Side-chain requirements of a minibinder for an actinomycete alpha/beta hydrolase

The target was an alpha/beta hydrolase from Actinomycetes, possibly a single domain of it: MPHLHDERRGHGHPLLALHGFAVDHRIMSGFLEPVASRHGGLLRLYPDPPGMGLSSGEGVNSTLDVLDAVEHYVDETIGTQPFALIGESYGGYLARALARRRAR

The starting design was an 89-residue minibinder: MTKEELIEIVIESYKEYSKIYAEENPEAKAAYKKMIEEGIYEKWKKALLNLDDNGVEKEYDENGKLTAAAFDLGSDGLHFAFLLINLPF

Structure prediction before any mutation:
Amino acid sequence: MPHLHDERRGHGHPLLALHGFAVDHRIMSGFLEPVASRHGGLLRLYPDPPGMGLSSGEGVNSTLDVLDAVEHYVDETIGTQPFALIGESYGGYLARALARRRAR
Amino acid sequence: MTKEELIEIVIESYKEYSKIYAEENPEAKAAYKKMIEEGIYEKWKKALLNLDDNGVEKEYDENGKLTAAAFDLGSDGLHFAFLLINLPF
Repeated sequence: MPHLHDERRGHGHPLLALHGFAVDHRIMSGFLEPVASRHGGLLRLYPDPPGMGLSSGEGVNSTLDVLDAVEHYVDETIGTQPFALIGESYGGYLARALARRRAR
Repeated sequence: MTKEELIEIVIESYKEYSKIYAEENPEAKAAYKKMIEEGIYEKWKKALLNLDDNGVEKEYDENGKLTAAAFDLGSDGLHFAFLLINLPF
């Protein structure tokens, strides 16, 4: 099981935030927290995808491997409940790919 | 939390982020001002609330049930994808 570095804020409806290359989860928290922290009911999840930020890239060799690790993170933290997802750059690609995968 | 509140938080986050960016980058200031003048952020909120086919990309399962909605929050290198997963909210 890949372990991803993450930060978590609040409680309630899950909002998963996926950053892109060359940055870490703090670009997403810096984006969302100024507004989101003033509202209750939103569980904000800020992972570093494999090989990014503070997360190990060991054993991860493709975009599919990254998507698998992110989906595993979702299964462990969110399960099957409704959630929101926001992705920056490459994180947006991962977000859309995840949505398409879970639609099936 | 309601779908409307969630959409509001995300769009206002983008709007505030864009405002700060425009204050620091003169070439982005004109784009931000135009977004405000044309009511683009309000149009984004409405499109997401209504799941407007013009702007909102939708994913469906084998039975035709809507499972996700996606919307691009994008300008000048500030490109984010915002999605609602496992509808209804």

The site combined an exposed target strand, F83 to E88, with the helices on either side. The binder's third strand paired with it through backbone hydrogen bonds, while the binder's first helix covered a mostly nonpolar patch formed by target F31, L32, V35, A36 and L42. On the other flank, acidic residues of the binder's first two strands faced target R96 and R100. All structures and binding outcomes were computed predictions of the interface, untested by experiment.

Each trial made substitutions in the working design, the best binder up to that point, and was compared with it.

1. V10I + F80Y left predicted binding about the same, and neither substitution was kept. In the first helix, binder V10 had only grazed target F31 and I86, whereas the longer isoleucine reached target L15. On the third strand, tyrosine preserved the packing of binder F80 against target M28, F31, I86 and E88, suggesting that either ring could serve in this setting.

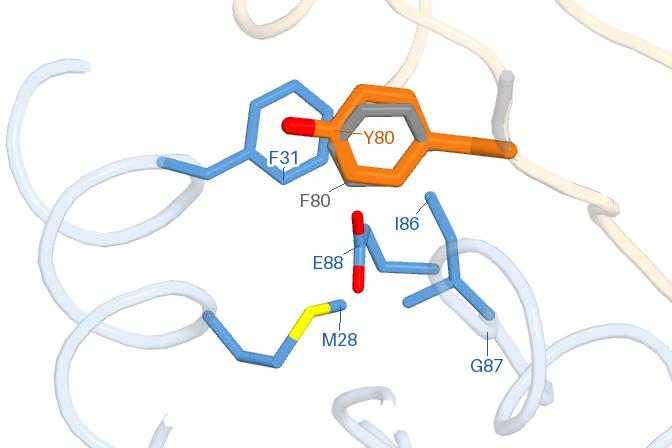
Binder F80Y is shown with the old side chain in gray, the new one in orange, and target M28, F31, I86, G87 and E88 in blue. Throughout, dashed lines are the polar contacts of just the one model drawn; the text counts only contacts that most of the models share.

2. I9A was computed to be strongly unfavorable. Binder I9 had extended from the first helix to target A36, H39 and L42, and with alanine the binder could not be placed reliably. A methyl group was probably too small to fill that space.

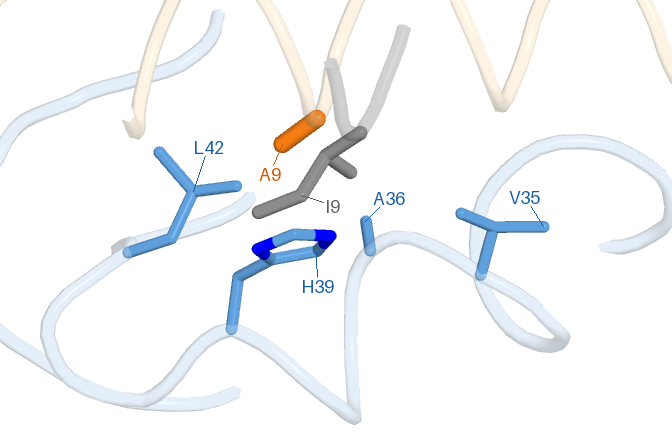
Binder I9A is shown beside target V35, A36, H39 and L42.

3. With E59D, predicted binding was weaker. Binder E59, on the first strand, had lain against target R100. The shorter aspartate formed a salt bridge with target R96 instead, and binder D72 lost its own bridge to that arginine. The two acids may have competed for one partner.

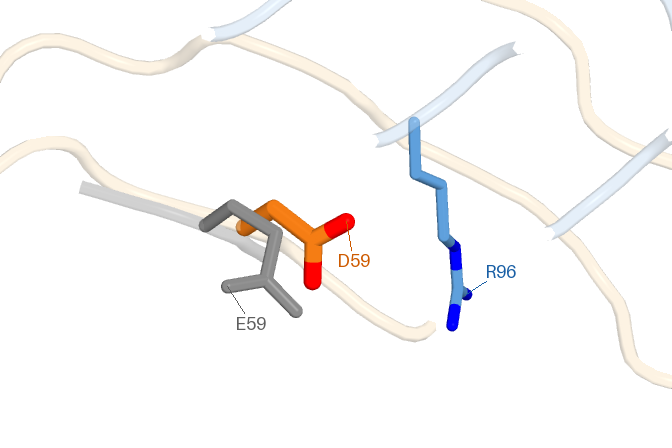
Binder E59D is shown near target R96, with the old binder superimposed on the new pose.

4. S13P made predicted binding much weaker. Binder S13 had fitted against target F31, L32 and V35, and proline lost the L32 contact. Because proline cannot donate a backbone hydrogen bond, distortion of the first helix was a plausible cause.

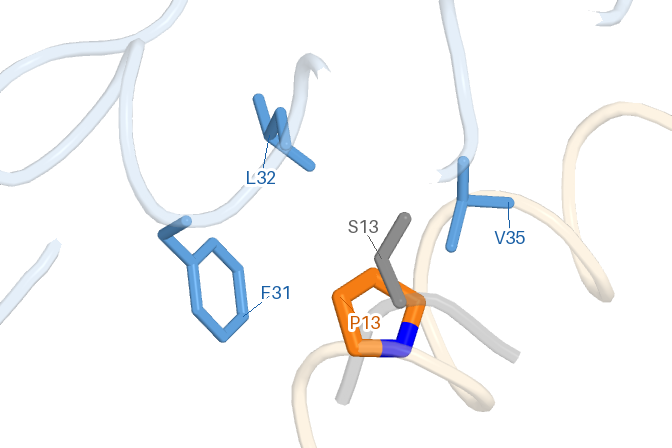
Binder S13P is drawn with target F31, L32 and V35.

5. M1W was computed to be highly unfavorable. The binder's N-terminal methionine had rested on target G41 and L42, but no dependable arrangement of the complex emerged with tryptophan. The rigid indole may have fitted poorly where a flexible chain could adapt.

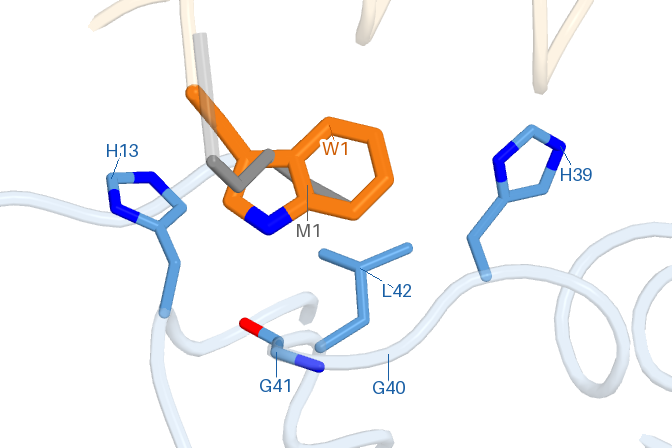
Binder M1W appears alongside target H13, H39, G40, G41 and L42.

6. Predicted binding was far weaker after V10F + F80A. Alanine gave up the packing of binder F80 and merely brushed target G87 and E88. The new binder F10 reached target F31 and I86 from the first helix, but apparently could not stand in for a ring on the strand. The separate effects of the two substitutions remained unresolved.

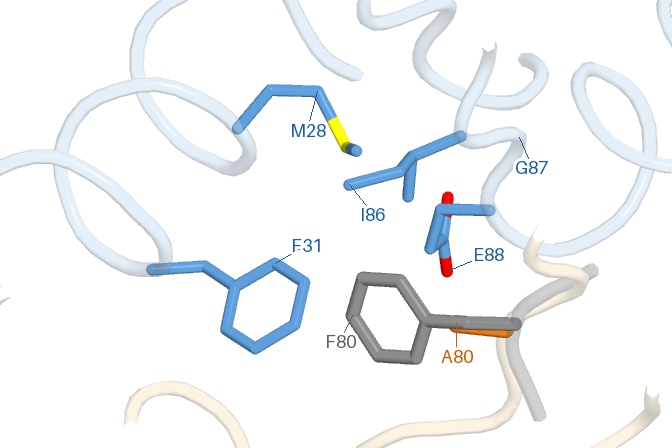
Binder F80A is shown among target M28, F31, I86, G87 and E88.

7. Y14L + F80I was computed to be unfavorable. Binder L14, in the first helix, still met target F31 as the tyrosine had. Binder I80 retained target F31, I86 and E88 but no longer reached M28. Smaller aliphatic groups probably covered this patch less fully than rings, although either substitution could have been responsible.

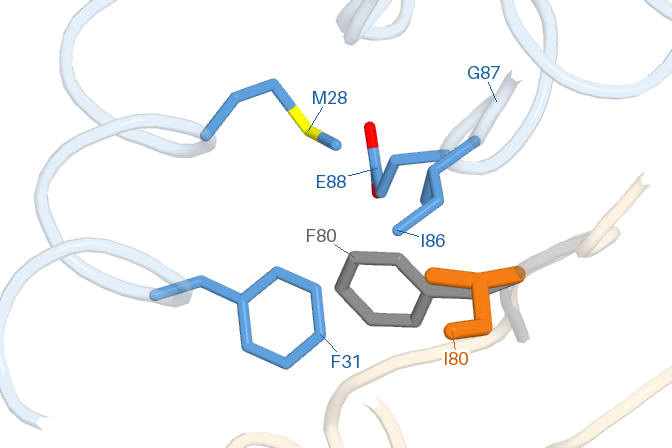
Binder F80I is drawn with target M28, F31, I86, G87 and E88.

8. E57Y + F82L gave much weaker predicted binding. On the first strand, binder position 57 exchanged a salt bridge with target R96 for a hydrogen bond and packing with R100. Binder position 82, on the third strand, only skimmed the target strand before and after. Loss of the charge, or of support that F82 gave the binder's own fold, could have accounted for the result.

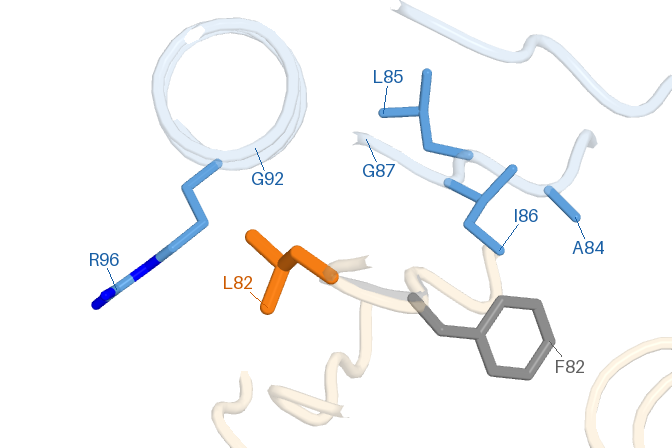
Binder F82L is shown near target A84, L85, I86, G87, G92 and R96.

9. I85L was computed to be roughly neutral and was not carried forward. Like the isoleucine, the new leucine on the binder's third strand made a backbone hydrogen bond to target F83 and packed against target F83, L85 and A99. Similar size and hydrophobicity probably allowed the exchange.

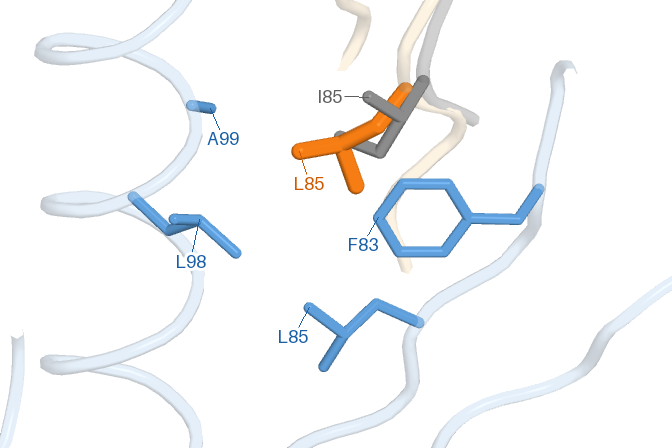
Binder I85L appears with target F83, L85, L98 and A99.

10. For S13D + F89E, predicted binding was far weaker. Binder S13 had faced target F31, L32 and V35, and the C-terminal binder F89 had leaned on target H13. The variant had no reliable placement. Burying a carboxylate in the nonpolar patch was one likely cost, though it could not be separated from the loss of the terminal ring.

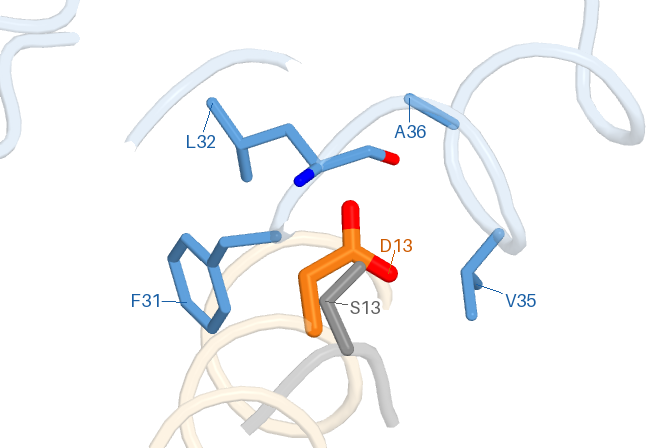
Binder S13D is shown beside target F31, L32, V35 and A36.

11. A81G was computed to be unfavorable. The backbone hydrogen bond from binder position 81 to target G87 persisted, so the contacts did not explain the decline. Glycine may have made the third strand more flexible and less ready to pair.

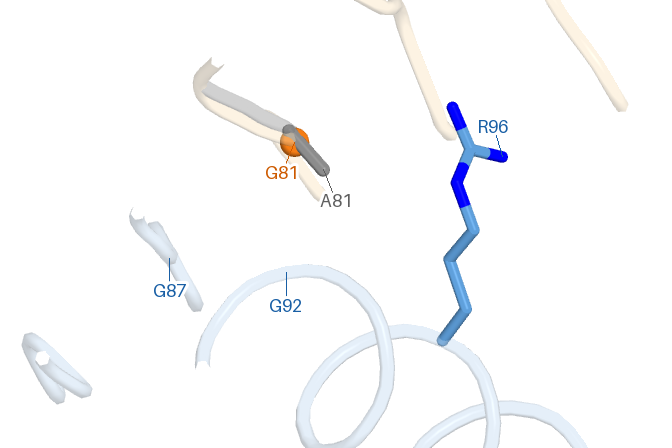
Binder A81G is drawn with target G87, G92 and R96.

12. A81S + L84P led to much weaker predicted binding. Binder S81 kept the bond to target G87 and added packing on G92, while binder position 84 stayed in marginal contact with target F83 and A84. Binder L6 lost target A84, and binder N86 lost its bond to target T80. Proline within the pairing strand was the likelier cause, but it was not tested alone.

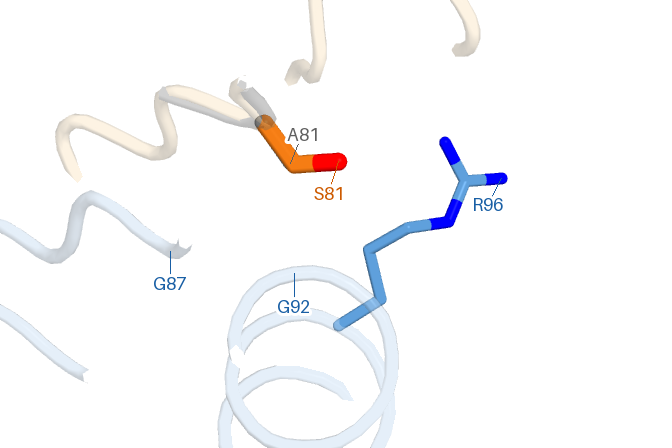
Binder A81S is shown near target G87, G92 and R96.

13. L84F was computed to be favorable and entered the working design. Binder L84 had grazed target F83 and A84, and phenylalanine grazed only F83, so direct contact did not explain the gain. Binder L83 newly packed against target L85, and binder E12 against target V35. Phenylalanine, which suits strands well, may have steadied the third strand.

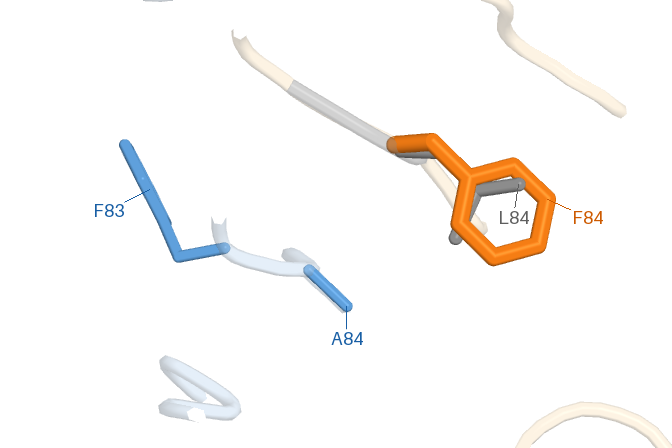
Binder L84F appears beside target F83 and A84.

14. With I9H + L83M, predicted binding was far weaker. Binder I9 had contacted target A36, H39 and L42, while binder L83 had paired with target L85 and packed against L85, A95 and R96. The new complex could not be modelled with confidence. Together with I9A, this suggested a need for nonpolar bulk at position 9, although the methionine may also have contributed.

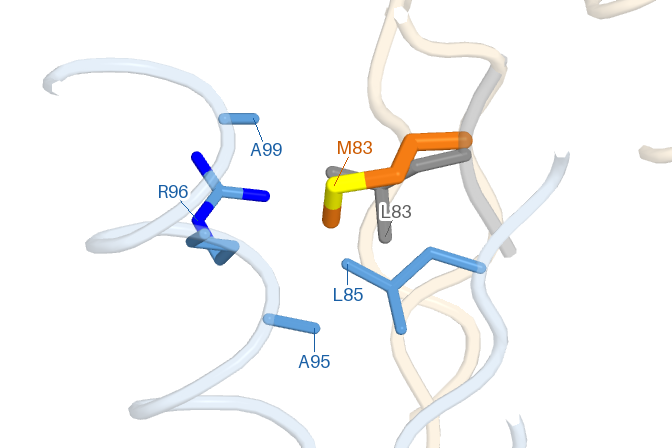
Binder L83M is drawn among target L85, A95, R96 and A99.

15. F80Y + I85L was computed to be unfavorable. Binder Y80 lacked the phenylalanine's contact with target I86. The leucine at binder position 85 lost both the backbone bond to target F83 and the packing on target F83, L85 and A99. Each substitution had appeared in a neutral trial, so tolerance seemed to depend on context, either their combination or the presence of binder F84.

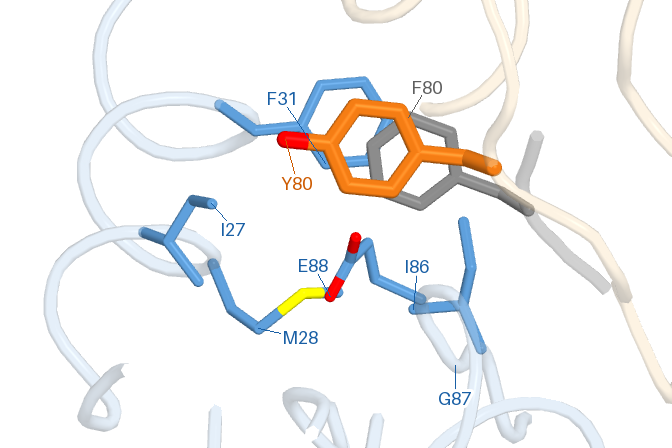
Binder F80Y is shown with target I27, M28, F31, I86, G87 and E88.

16. Predicted binding was stronger with E16Q + E59L, and both joined L84F in the working design. In the first helix, binder Q16 settled against target V35, which the glutamate had scarcely reached. Binder L59 kept the contact with target R100 and added A99, although binder T67 lost target A103. Uncharged side chains probably suited these nonpolar surfaces, including the arginine's aliphatic stem, but neither substitution could be credited alone.

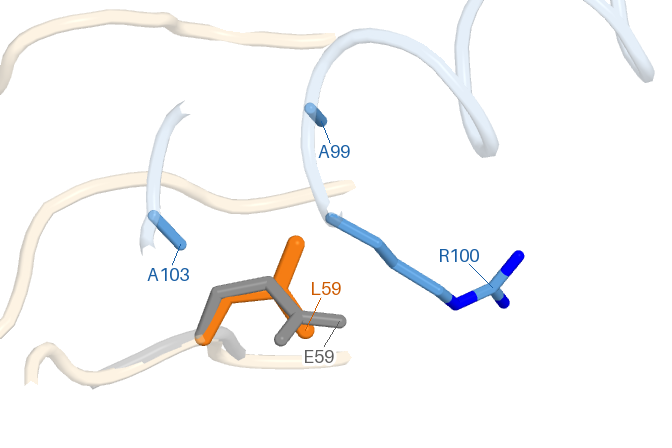
Binder E59L appears alongside target A99, R100 and A103.

17. D61T + I85M was computed to be strongly unfavorable. Binder loop position 61 remained at the fringe of target A103, and methionine reproduced the backbone bond and packing of binder I85. Farther away, binder M1 lost target H13 and binder Q16 lost target V35. The local contacts did not account for so large a decline.

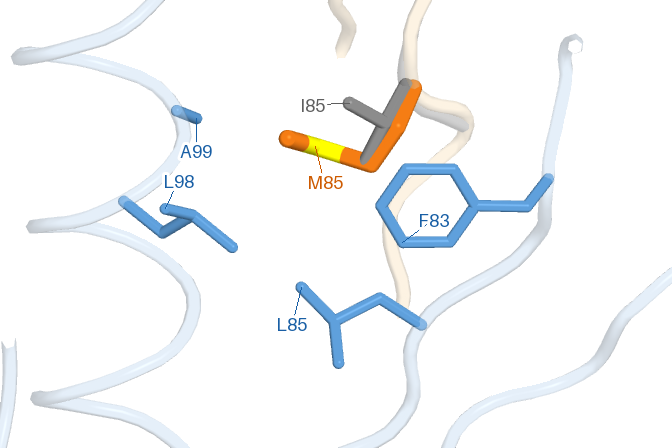
Binder I85M is drawn with target F83, L85, L98 and A99.

18. Q16P made predicted binding weaker. Binder Q16 had rested on target V35, whereas proline made no lasting target contact. Despite new contacts with target P82 and A103, binder M1, I9 and N86 lost target H13, L42 and Q81, respectively. As at position 13, proline probably disturbed the first helix.

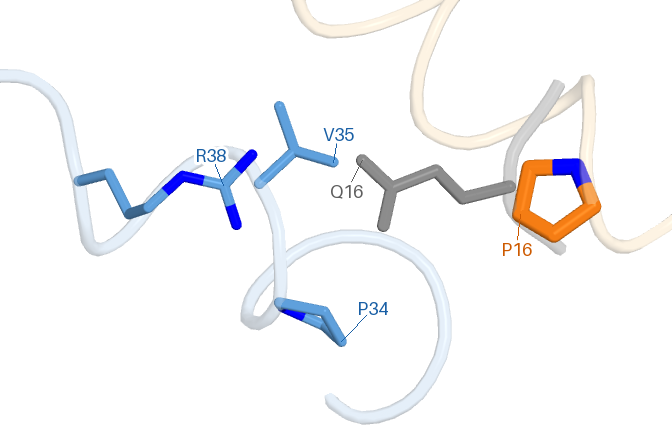
Binder Q16P is shown near target P34, V35 and R38.

The best design overall carried E16Q + E59L + L84F, with a confidently modelled interface and stronger predicted binding than the start: MTKEELIEIVIESYKQYSKIYAEENPEAKAAYKKMIEEGIYEKWKKALLNLDDNGVEKLYDENGKLTAAAFDLGSDGLHFAFLFINLPF

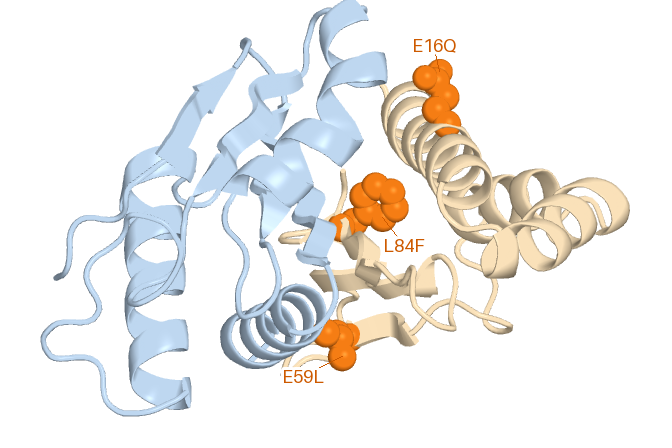
The final complex is shown with the target in pale blue, the binder in pale orange, and the side chains changed by E16Q + E59L + L84F as orange spheres.

The predictions favored a binder that extended the target's sheet, with binder A81, L83 and I85 bonded to the backbone of target G87, L85 and F83. The preferred side chains along this strand were an aromatic ring at 80, most dependably phenylalanine, alanine at 81, and branched nonpolar groups at 83 and 85. Phenylalanine was favored over leucine at 84 despite little direct contact.

Against the target patch from F31 to L42, the favored binder offered a flexible M1, a bulky aliphatic I9, a small uncharged S13, and aromatic Y14 and Y17. Neutral binder Q16 and nonpolar L59 were favored as a pair, while acidic binder E57 and D72 remained to meet target R96. The predictions argued against proline in the first helix, glycine or probably proline in the pairing strand, alanine at binder position 9, tryptophan at 1 and aspartate at 59. Less directly, paired substitutions also cautioned against placing a charge at binder position 13 or removing the ring at 80.